The starting design is a nanobody that sits against a SnoaL-like domain-containing protein from Actinomycetes, touching it with all three CDR loops. All structures here are models, and the effects on binding are computed estimates that no experiment has tested.

Target sequence: MNDSDAIVATALDYFEGWYDADLARVDRALHPQLAKRHAARVSGHDPGVTTKERLLELVRGGGGAEDKTQDPIEVAVVDIHHDIAAAVVRSAQYREYLHLLRTADGRWEIVNAFWQFTDPDQALPE

Starting nanobody: QVQLQESGGGLVQAGGSLRLSCAASERISDRYAVGWFRQAPGREREFLAQIDLMFEILYYAESVKDRTTISRDNAKNTVYLEMNNLNADDTGIYFCAAAENWRGLKAEKYLYWGQGTQVTVSS

Modelled complex:
């Protein structure tokens, strides 16, 4: 499996695992030092980071399962430089920019995720 | 079904602060969003703030964002609203509400409402 295919496999483990409540897939996709940030939590009233531990807790609770649709999950590998990579993932609900790190066994793990909803205005009350 | 109860209302001096509590009858699932609203006499209900419990994303109405904080206490199933620098226009009934979908549904975003707590700001 070439690096691009391995990065896509990791991104799909993350997104499909989220929608399917598949803890093992999400777990292997994420680096232990994961920092996941929503755009509104970078400079808002309560800036913060979602950790791997918190994200796995949400997966265990089925957090993404109610949002699952038949719409495709699209992965674009943007750049690969030795042991680091960047990718974009799109789904019906989420747009995420990923940084990945190569593991010793030739897999890739997500170290950073920077994201917002595909349609952020739908999240606000009227 | 989540039942919500507001507390912490009452009479407040202009320039002062309020801290309201929204207590839930049972542990609130991470799928919920909790919001605060207010309604002054003769006016439409006004959104103030929302917390998404899954991702802890905070939303604030632009008119109050500089003086308002929403937060939660997981151990007590409680969501708080703090607002500073109060004036007479802040007088009204304050409601908390929950949306079962953490992002809110397009047609009906908030399905569960508290009974409200009165806040009166005096000069």
């Amino acid at each position: 499996m070439n690096d691009s295919d391995a990065i896509v496999a990791t991104a799909l483990d993350y997104f499909e695992g989220w929608y399917d409540a598949d803890l093992a897939r999400v777990d292997r996709a994420l680096h232990p030092q994961l920092a996941k940030r929503h755009a509104a939590r970078v400079s808002g009233h309560d800036p913060g980071v979602t950790t791997k531990e918190r994200l796995l807790e949400l997966v265990r609770g089925g957090g993404g399962a109610e949002d699952k649709t038949q719409d495709p999950i699209e992965v674009a590998v943007v750049d690969i430089h030795h042991d680091i990579a960047a990718a974009v993932v799109r789904s019906a609900q989420y747009r995420e920019y990923l940084h990945l790190l190569r593991t010793a066994d030739g897999r890739w793990e997500i170290v950073n995720a920077f994201w917002q909803f595909t349609d952020p205005d739908q999240a606000l009350p009227e | 079904q989540v039942q919500l109860q507001e507390s912490g209302g009452g009479l407040v001096q202009a320039g002062g602060s309020l801290r309201l509590s929204c207590a839930a009858s049972e542990r609130i699932s991470d799928r919920y969003a909790v919001g605060w609203f207010r309604q002054a006499p003769g006016r439409e209900r006004e959104f103030l703030a929302q917390i998404d419990l899954m991702f802890e994303i905070l939303y604030y109405a632009e008119s109050v964002k500089d003086r308002t904080t929403i937060s939660r206490d997981n151990a007590k199933n409680t969501v708080y609203l703090e607002m500073n620098n109060l004036n007479a226009d802040d007088t009204g009934i304050y409601f908390c509400a929950a949306a079962e979908n953490w992002r809110g549904l397009k047609a009906e975003k908030y399905l569960y409402w508290g009974q409200g707590t009165q806040v009166t700001v005096s000069s």

Numbering runs sequentially along each chain and follows no antibody scheme. In the binder's CDR2, Met54, Phe55 and Ile57 lie against a largely aromatic patch that includes target Trp18, His38, Trp115 and Phe117. Asp30 and Arg31 of CDR1 form salt bridges with target Arg54 and Glu66, while Arg103 of CDR3 pairs with target Asp67.

Each variant is made from and compared with the best design so far, called the parent sequence. Residues belong to the binder unless marked as the target's.

## Variant 1

Problem: Ser29, Asp52, Asn101 and Lys106 have no steady contact with the target. What does Ser29Pro + Asp52Asn + Asn101Arg + Lys106Arg do?

Solution: Predicted affinity is about the same, so the parent sequence stays. In a shifted pose, Arg101 pairs with target Asp67 and meets target Tyr94 and Phe117, while Arg106 pairs with target Asp121. The new salt bridges may only repay the cost of stripping water from the charges.

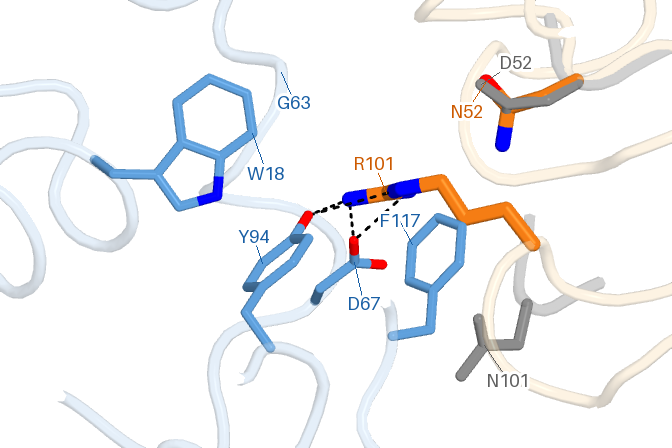
Asn101Arg and Asp52Asn near target Asp67, Tyr94 and Phe117, with the old binder overlaid on the new pose, old side chains gray, new ones orange and target residues blue. Only one of the repeated predictions is pictured each time, with dashes for its possible hydrogen bonds; only those that persist from model to model count as bonds in the text.

## Variant 2

Problem: Trp102 in CDR3 rests against target Phe117. How does the smaller ring of Trp102Phe fare?

Solution: It is expected to make little difference and is not kept. The pose shifts, and Phe102 only grazes target Gln122, suggesting that the tryptophan's contact is dispensable here.

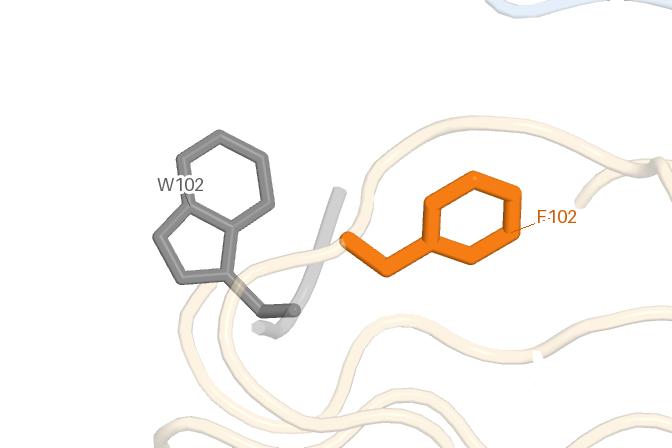
Trp102Phe, with the old binder overlaid on the new pose and no target residue near enough to draw.

## Variant 3

Problem: Ile57 lies against target His38, Trp115 and Phe117, and Arg103 engages target Asp67 and Phe117. What follows from Ile57Thr + Arg103Tyr?

Solution: This variant is predicted to bind far more weakly and is dropped. No reliable pose emerges. Threonine offers the target's rings less nonpolar surface, and tyrosine cannot form a salt bridge, so either could be responsible.

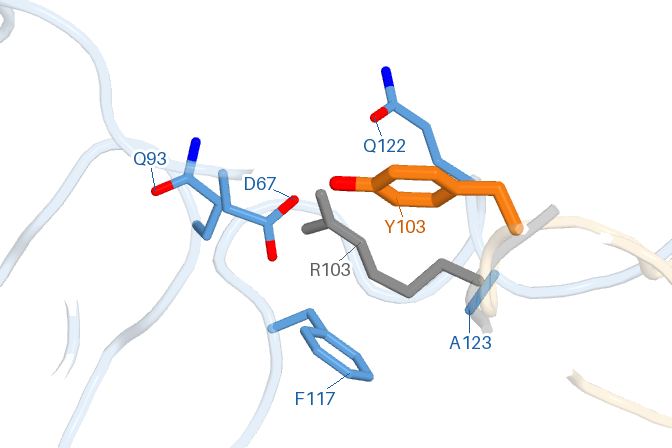
Arg103Tyr overlaid on the earlier pose, near target Asp67, Gln93 and Phe117.

## Variant 4

Problem: The binder's Leu58, in CDR2, touches target Asp46. Does Leu58Phe change anything?

Solution: The replacement is computed to be roughly neutral, and leucine stays. The ring lies against target His45 and Pro47, apparently trading one loop contact for another of similar worth.

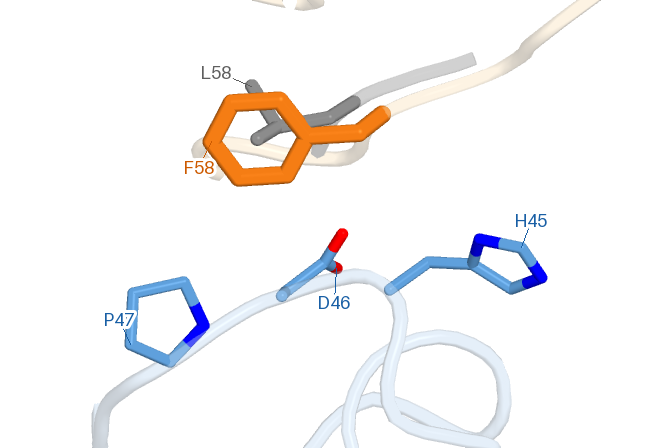
Leu58Phe beside target His45, Asp46 and Pro47.

## Variant 5

Problem: Ile57 sits on the aromatic patch, while Tyr110 in CDR3 leans on target Pro125. What is the effect of Ile57Asn + Tyr110Val?

Solution: Predicted affinity is lower, and the parent sequence stands. The new contacts are too uncertain to describe. A polar amide probably suits the patch poorly, though losing the tyrosine ring may also matter.

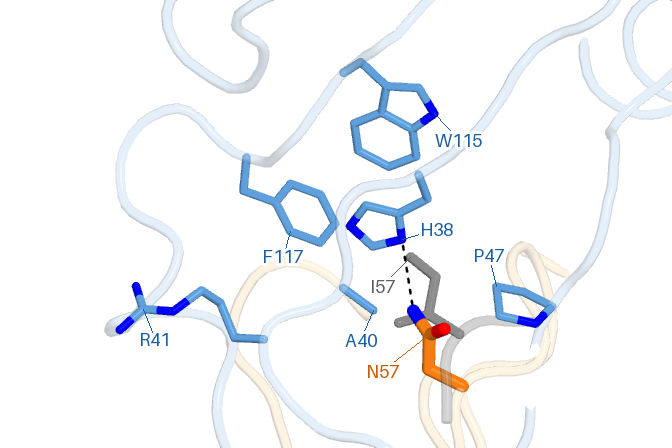
Ile57Asn among target His38, Trp115 and Phe117.

## Variant 6

Problem: Phe55 nestles against target Trp18, Trp115 and Phe117, with a backbone hydrogen bond to target Arg41. Tyr59 touches target Leu124. How does Phe55Met + Tyr59Asp compare?

Solution: The pair is expected to hurt greatly and is discarded. The model cannot place this binder with confidence. Flexible methionine may fit the target's rings less well than phenylalanine, and aspartate would put a charge beside a nonpolar leucine.

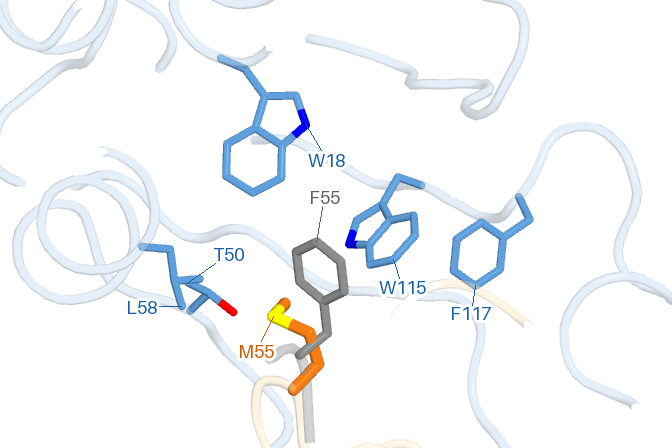
Phe55Met with target Trp18, Trp115 and Phe117.

## Variant 7

Problem: Asp30 and Arg31 pair with target Arg54 and Glu66, Leu53 makes a backbone hydrogen bond to target Arg54, and Ile57 meets the aromatic patch. What happens with Asp30Tyr + Arg31His + Leu53Thr + Ile57His?

Solution: The set is computed to be highly unfavorable and is not adopted. Without a dependable pose, the cause is open. Losing two salt bridges and making position 57 more polar are both plausible costs.

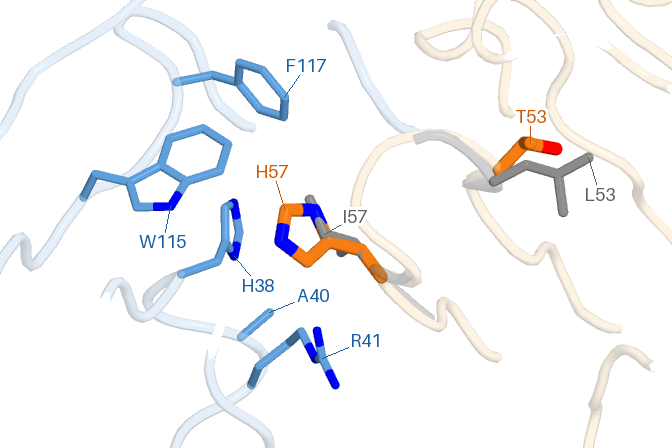
Ile57His and Leu53Thr overlaid on the earlier pose, with target His38, Trp115 and Phe117.

## Variant 8

Problem: Asp30 pairs with target Arg54 and touches target Leu58, while Trp102 meets target Phe117. What does Asp30Asn + Trp102Phe do?

Solution: It is predicted to weaken binding, so the parent sequence remains. The pose is uncertain, but Trp102Phe alone is about neutral, which points to Asp30Asn, at least in this combination. Asparagine has aspartate's shape without its charge, so the salt bridge probably matters.

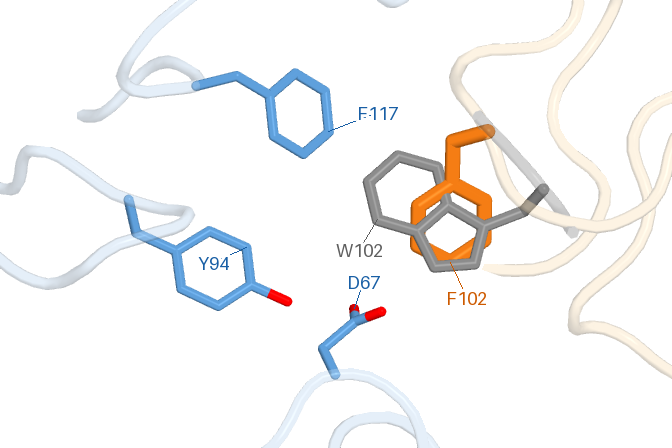
Trp102Phe overlaid on the earlier pose, near target Asp67, Tyr94 and Phe117.

## Variant 9

Problem: Glu56 in CDR2 grazes target Arg41. In CDR3, Lys109 brushes target Leu124 and Glu126, while Gly104 and Ala107 make no lasting contact. How does Glu56Asp + Gly104Ile + Ala107Gln + Lys109Glu fare?

Solution: Predicted affinity is higher, and this variant becomes the parent sequence. Of the new residues, only Gln107 keeps even a light contact, with target Pro125 and Glu126. The pose shifts, however, bringing Phe55 against target Lys36 and Trp102 against target Tyr94. The benefit may be indirect, and no single replacement can be credited.

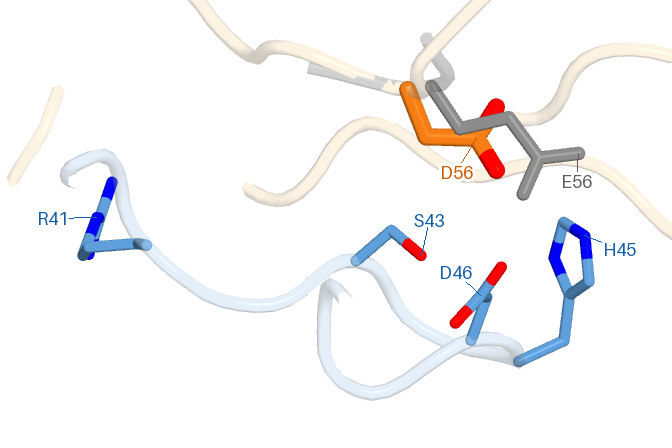
Glu56Asp near target Arg41, Ser43, His45 and Asp46.

## Variant 10

Problem: Arg103 now rests on target Phe117, and Lys106 skims target Pro125. What comes of Arg103Val + Lys106Trp?

Solution: Much weaker binding is predicted, and neither replacement is kept. No trustworthy pose is found. Short valine may fail to reach target Phe117, or bulky tryptophan may crowd the end of the target chain.

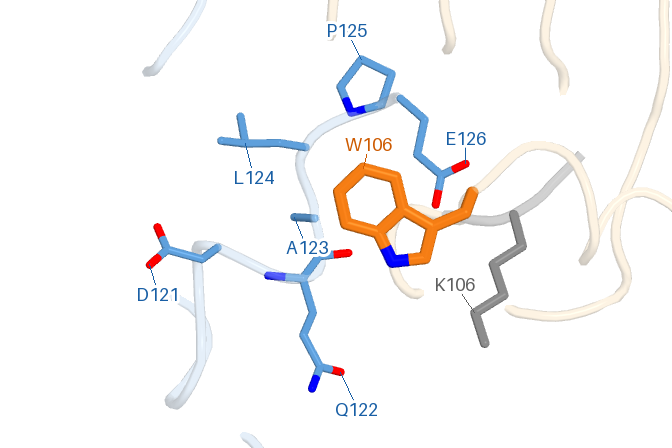
Lys106Trp alongside target residues Asp121 through Glu126.

## Variant 11

Problem: Phe55 is surrounded by target Trp18, Lys36, Thr50, Leu58 and Trp115, and Ile57 by target His38, Trp115 and Phe117. What does Phe55Tyr + Ile57Tyr do there?

Solution: The pair is computed to be strongly unfavorable, leaving the parent sequence unchanged. The binder's placement is unresolved. The patch may lack room for a ring at position 57, or a partner for a buried hydroxyl at 55.

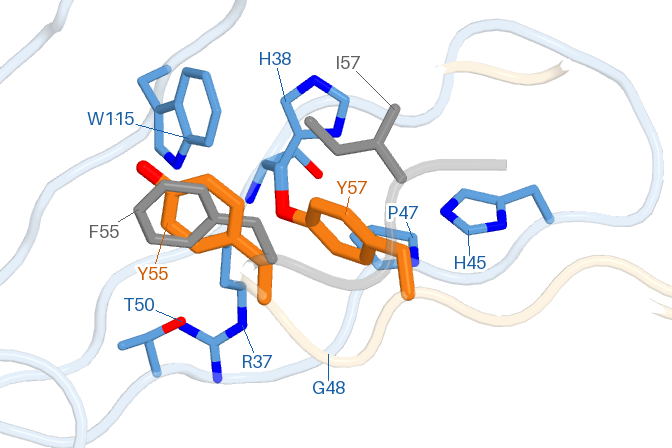
Phe55Tyr and Ile57Tyr with target His38, Thr50 and Trp115.

## Variant 12

Problem: The binder's Leu58 now makes only glancing contact with target Arg41 and Val42. What is the effect of Leu58Pro?

Solution: This variant is predicted to bind more tightly and becomes the parent sequence. Pro58 settles against target Ala40, and target Arg41 gains a backbone hydrogen bond with Phe55 and a salt bridge with Asp56, although Trp102 leaves target Tyr94. Proline restricts the backbone, so it may hold CDR2 in a shape that serves its neighbors.

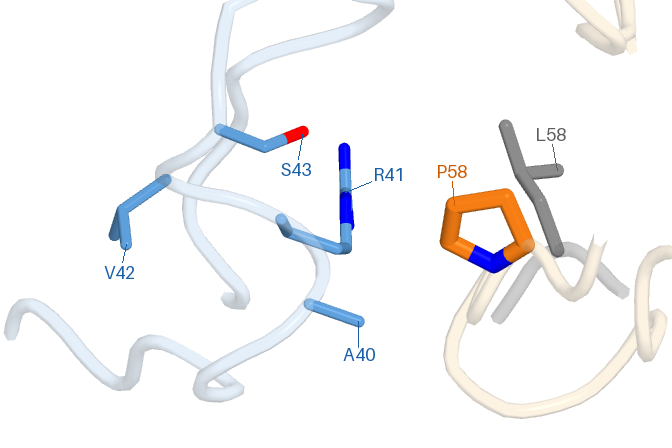
Leu58Pro beside target Ala40, Arg41, Val42 and Ser43.

## Variant 13

Problem: Leu53 has its backbone hydrogen bond to target Arg54, and Tyr110 lightly touches target Pro125. How does Leu53Gly + Tyr110Pro compare?

Solution: Predicted affinity is far lower, and the variant is set aside. Gly53 keeps the hydrogen bond, while Pro110 has no steady contact. As the pose shifts, Arg31 loses target Gly63 and Glu66, though Arg103 regains target Asp67. These contacts explain little; glycine may loosen CDR2, or proline may distort CDR3.

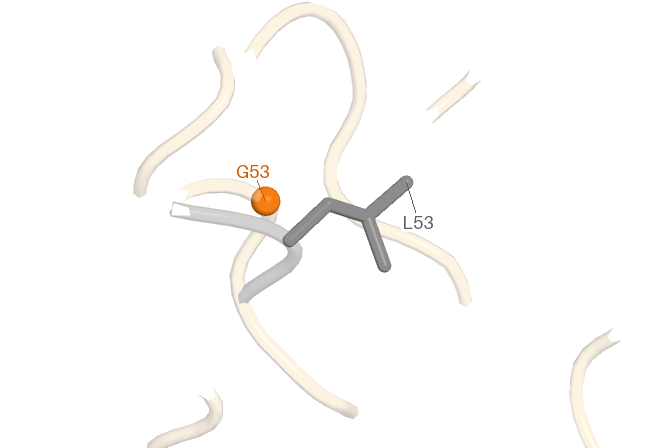
Leu53Gly, with no target residue close enough to show.

## Variant 14

Problem: Met54 touches target Trp18, Leu58 and Gly63, and Phe55 touches target Trp18, Leu58 and Trp115. Both also make backbone hydrogen bonds. What follows from Met54Gly + Phe55Leu?

Solution: The change is expected to hurt severely and is not retained. Modeling gives no firm pose. Removing one side chain and shrinking the next probably leaves the nonpolar surface around target Trp18 poorly covered.

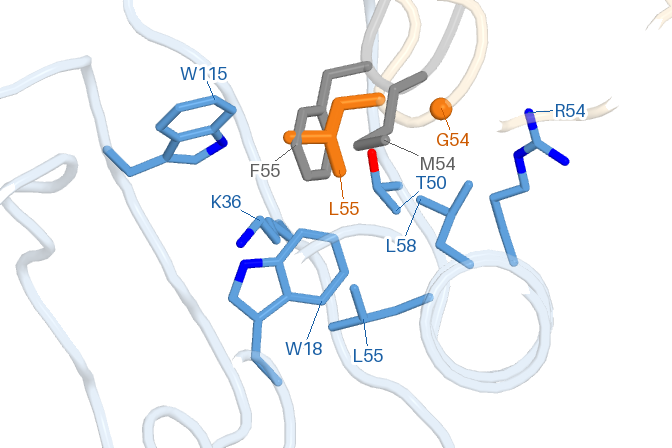
Met54Gly and Phe55Leu with target Trp18, Leu58 and Trp115.

## Variant 15

Problem: Arg31 forms salt bridges with target Glu66 and Asp67 and a hydrogen bond to the backbone of target Gly63. Gln107 brushes target Pro125 and Glu126. What does Arg31Lys + Gln107Tyr do?

Solution: It is predicted to strengthen binding, and both replacements join the parent sequence. Lys31 hydrogen-bonds to the backbone of target Gly61, and Tyr107 grazes target Glu126. Arg103 pairs with target Asp67, while Asp30 comes near the like-charged target Glu57. Lysine may free target Asp67 for Arg103, but these mixed changes do not clearly explain the gain.

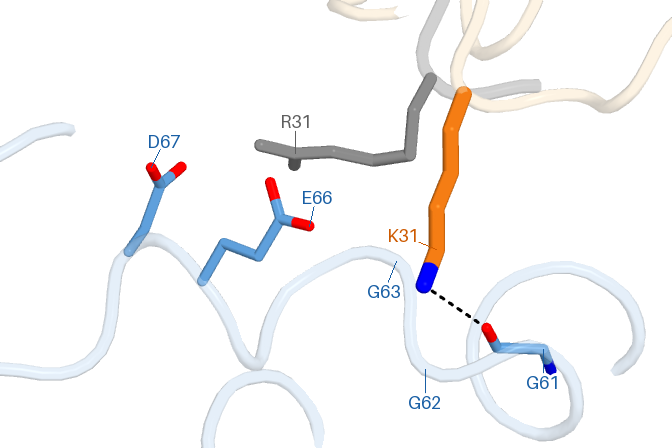
Arg31Lys near target Gly61, Gly63, Glu66 and Asp67.

## Variant 16

Problem: Asp30 pairs with target Arg54, Lys31 bonds to target Gly61, Phe55 lies against target Trp18 and Trp115 among others, and Leu105 skims target Ala123 through Pro125. How does Asp30Ile + Lys31Ala + Phe55Tyr + Leu105Ala fare?

Solution: The variant is predicted to bind much more weakly, so the parent sequence stands. No convincing pose results. Losing CDR1's polar contacts and burying a hydroxyl at position 55 are possible causes that cannot be separated here.

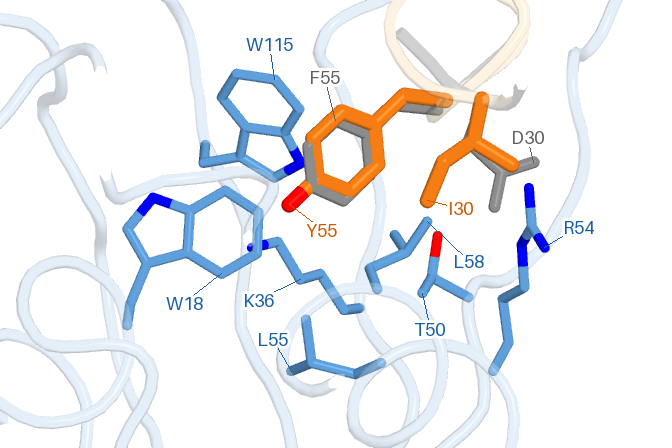
Phe55Tyr and Asp30Ile with target Trp18, Arg54, Leu58 and Trp115.

## The resulting design

The best design is variant 15, which carries Arg31Lys + Glu56Asp + Leu58Pro + Gly104Ile + Ala107Tyr + Lys109Glu relative to the start. Its predicted affinity is far higher than the starting design's, and its interface is modeled with moderate confidence.

Final nanobody: QVQLQESGGGLVQAGGSLRLSCAASERISDKYAVGWFRQAPGREREFLAQIDLMFDIPYYAESVKDRTTISRDNAKNTVYLEMNNLNADDTGIYFCAAAENWRILKYEEYLYWGQGTQVTVSS

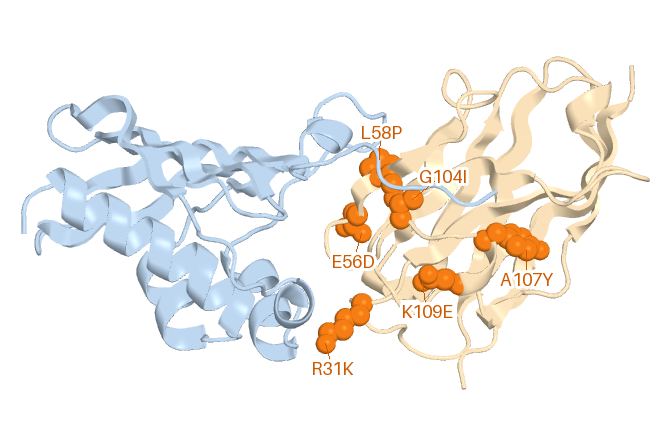
The whole final complex, with the target pale blue, the binder pale orange and side chains that differ from the start as orange spheres.

The predictions favor a nonpolar CDR2 core against target Trp18, His38, Trp115 and Phe117: a long methionine at 54, a plain phenyl ring at 55 and a branched isoleucine at 57. Proline at 58, the only replacement expected to help when tried alone, appears to brace this loop and let Asp56 pair with target Arg41.

Around that core, they favor a negative charge at 30 facing target Arg54, and arginine at 103 reaching target Asp67 and Phe117. Lysine serves at 31, while Phe47, Tyr59 and Ile104 offer nonpolar surface to target Leu124 and Pro125. Position 102 tolerates a smaller ring, and extra salt bridges do not necessarily raise predicted affinity.

The warnings are less certain, since they come from combined replacements. The predictions argue against polar or bulky residues at 57, exchanging the phenylalanine at 55, putting glycine at 53 or 54, and removing the charge at 30 or 103.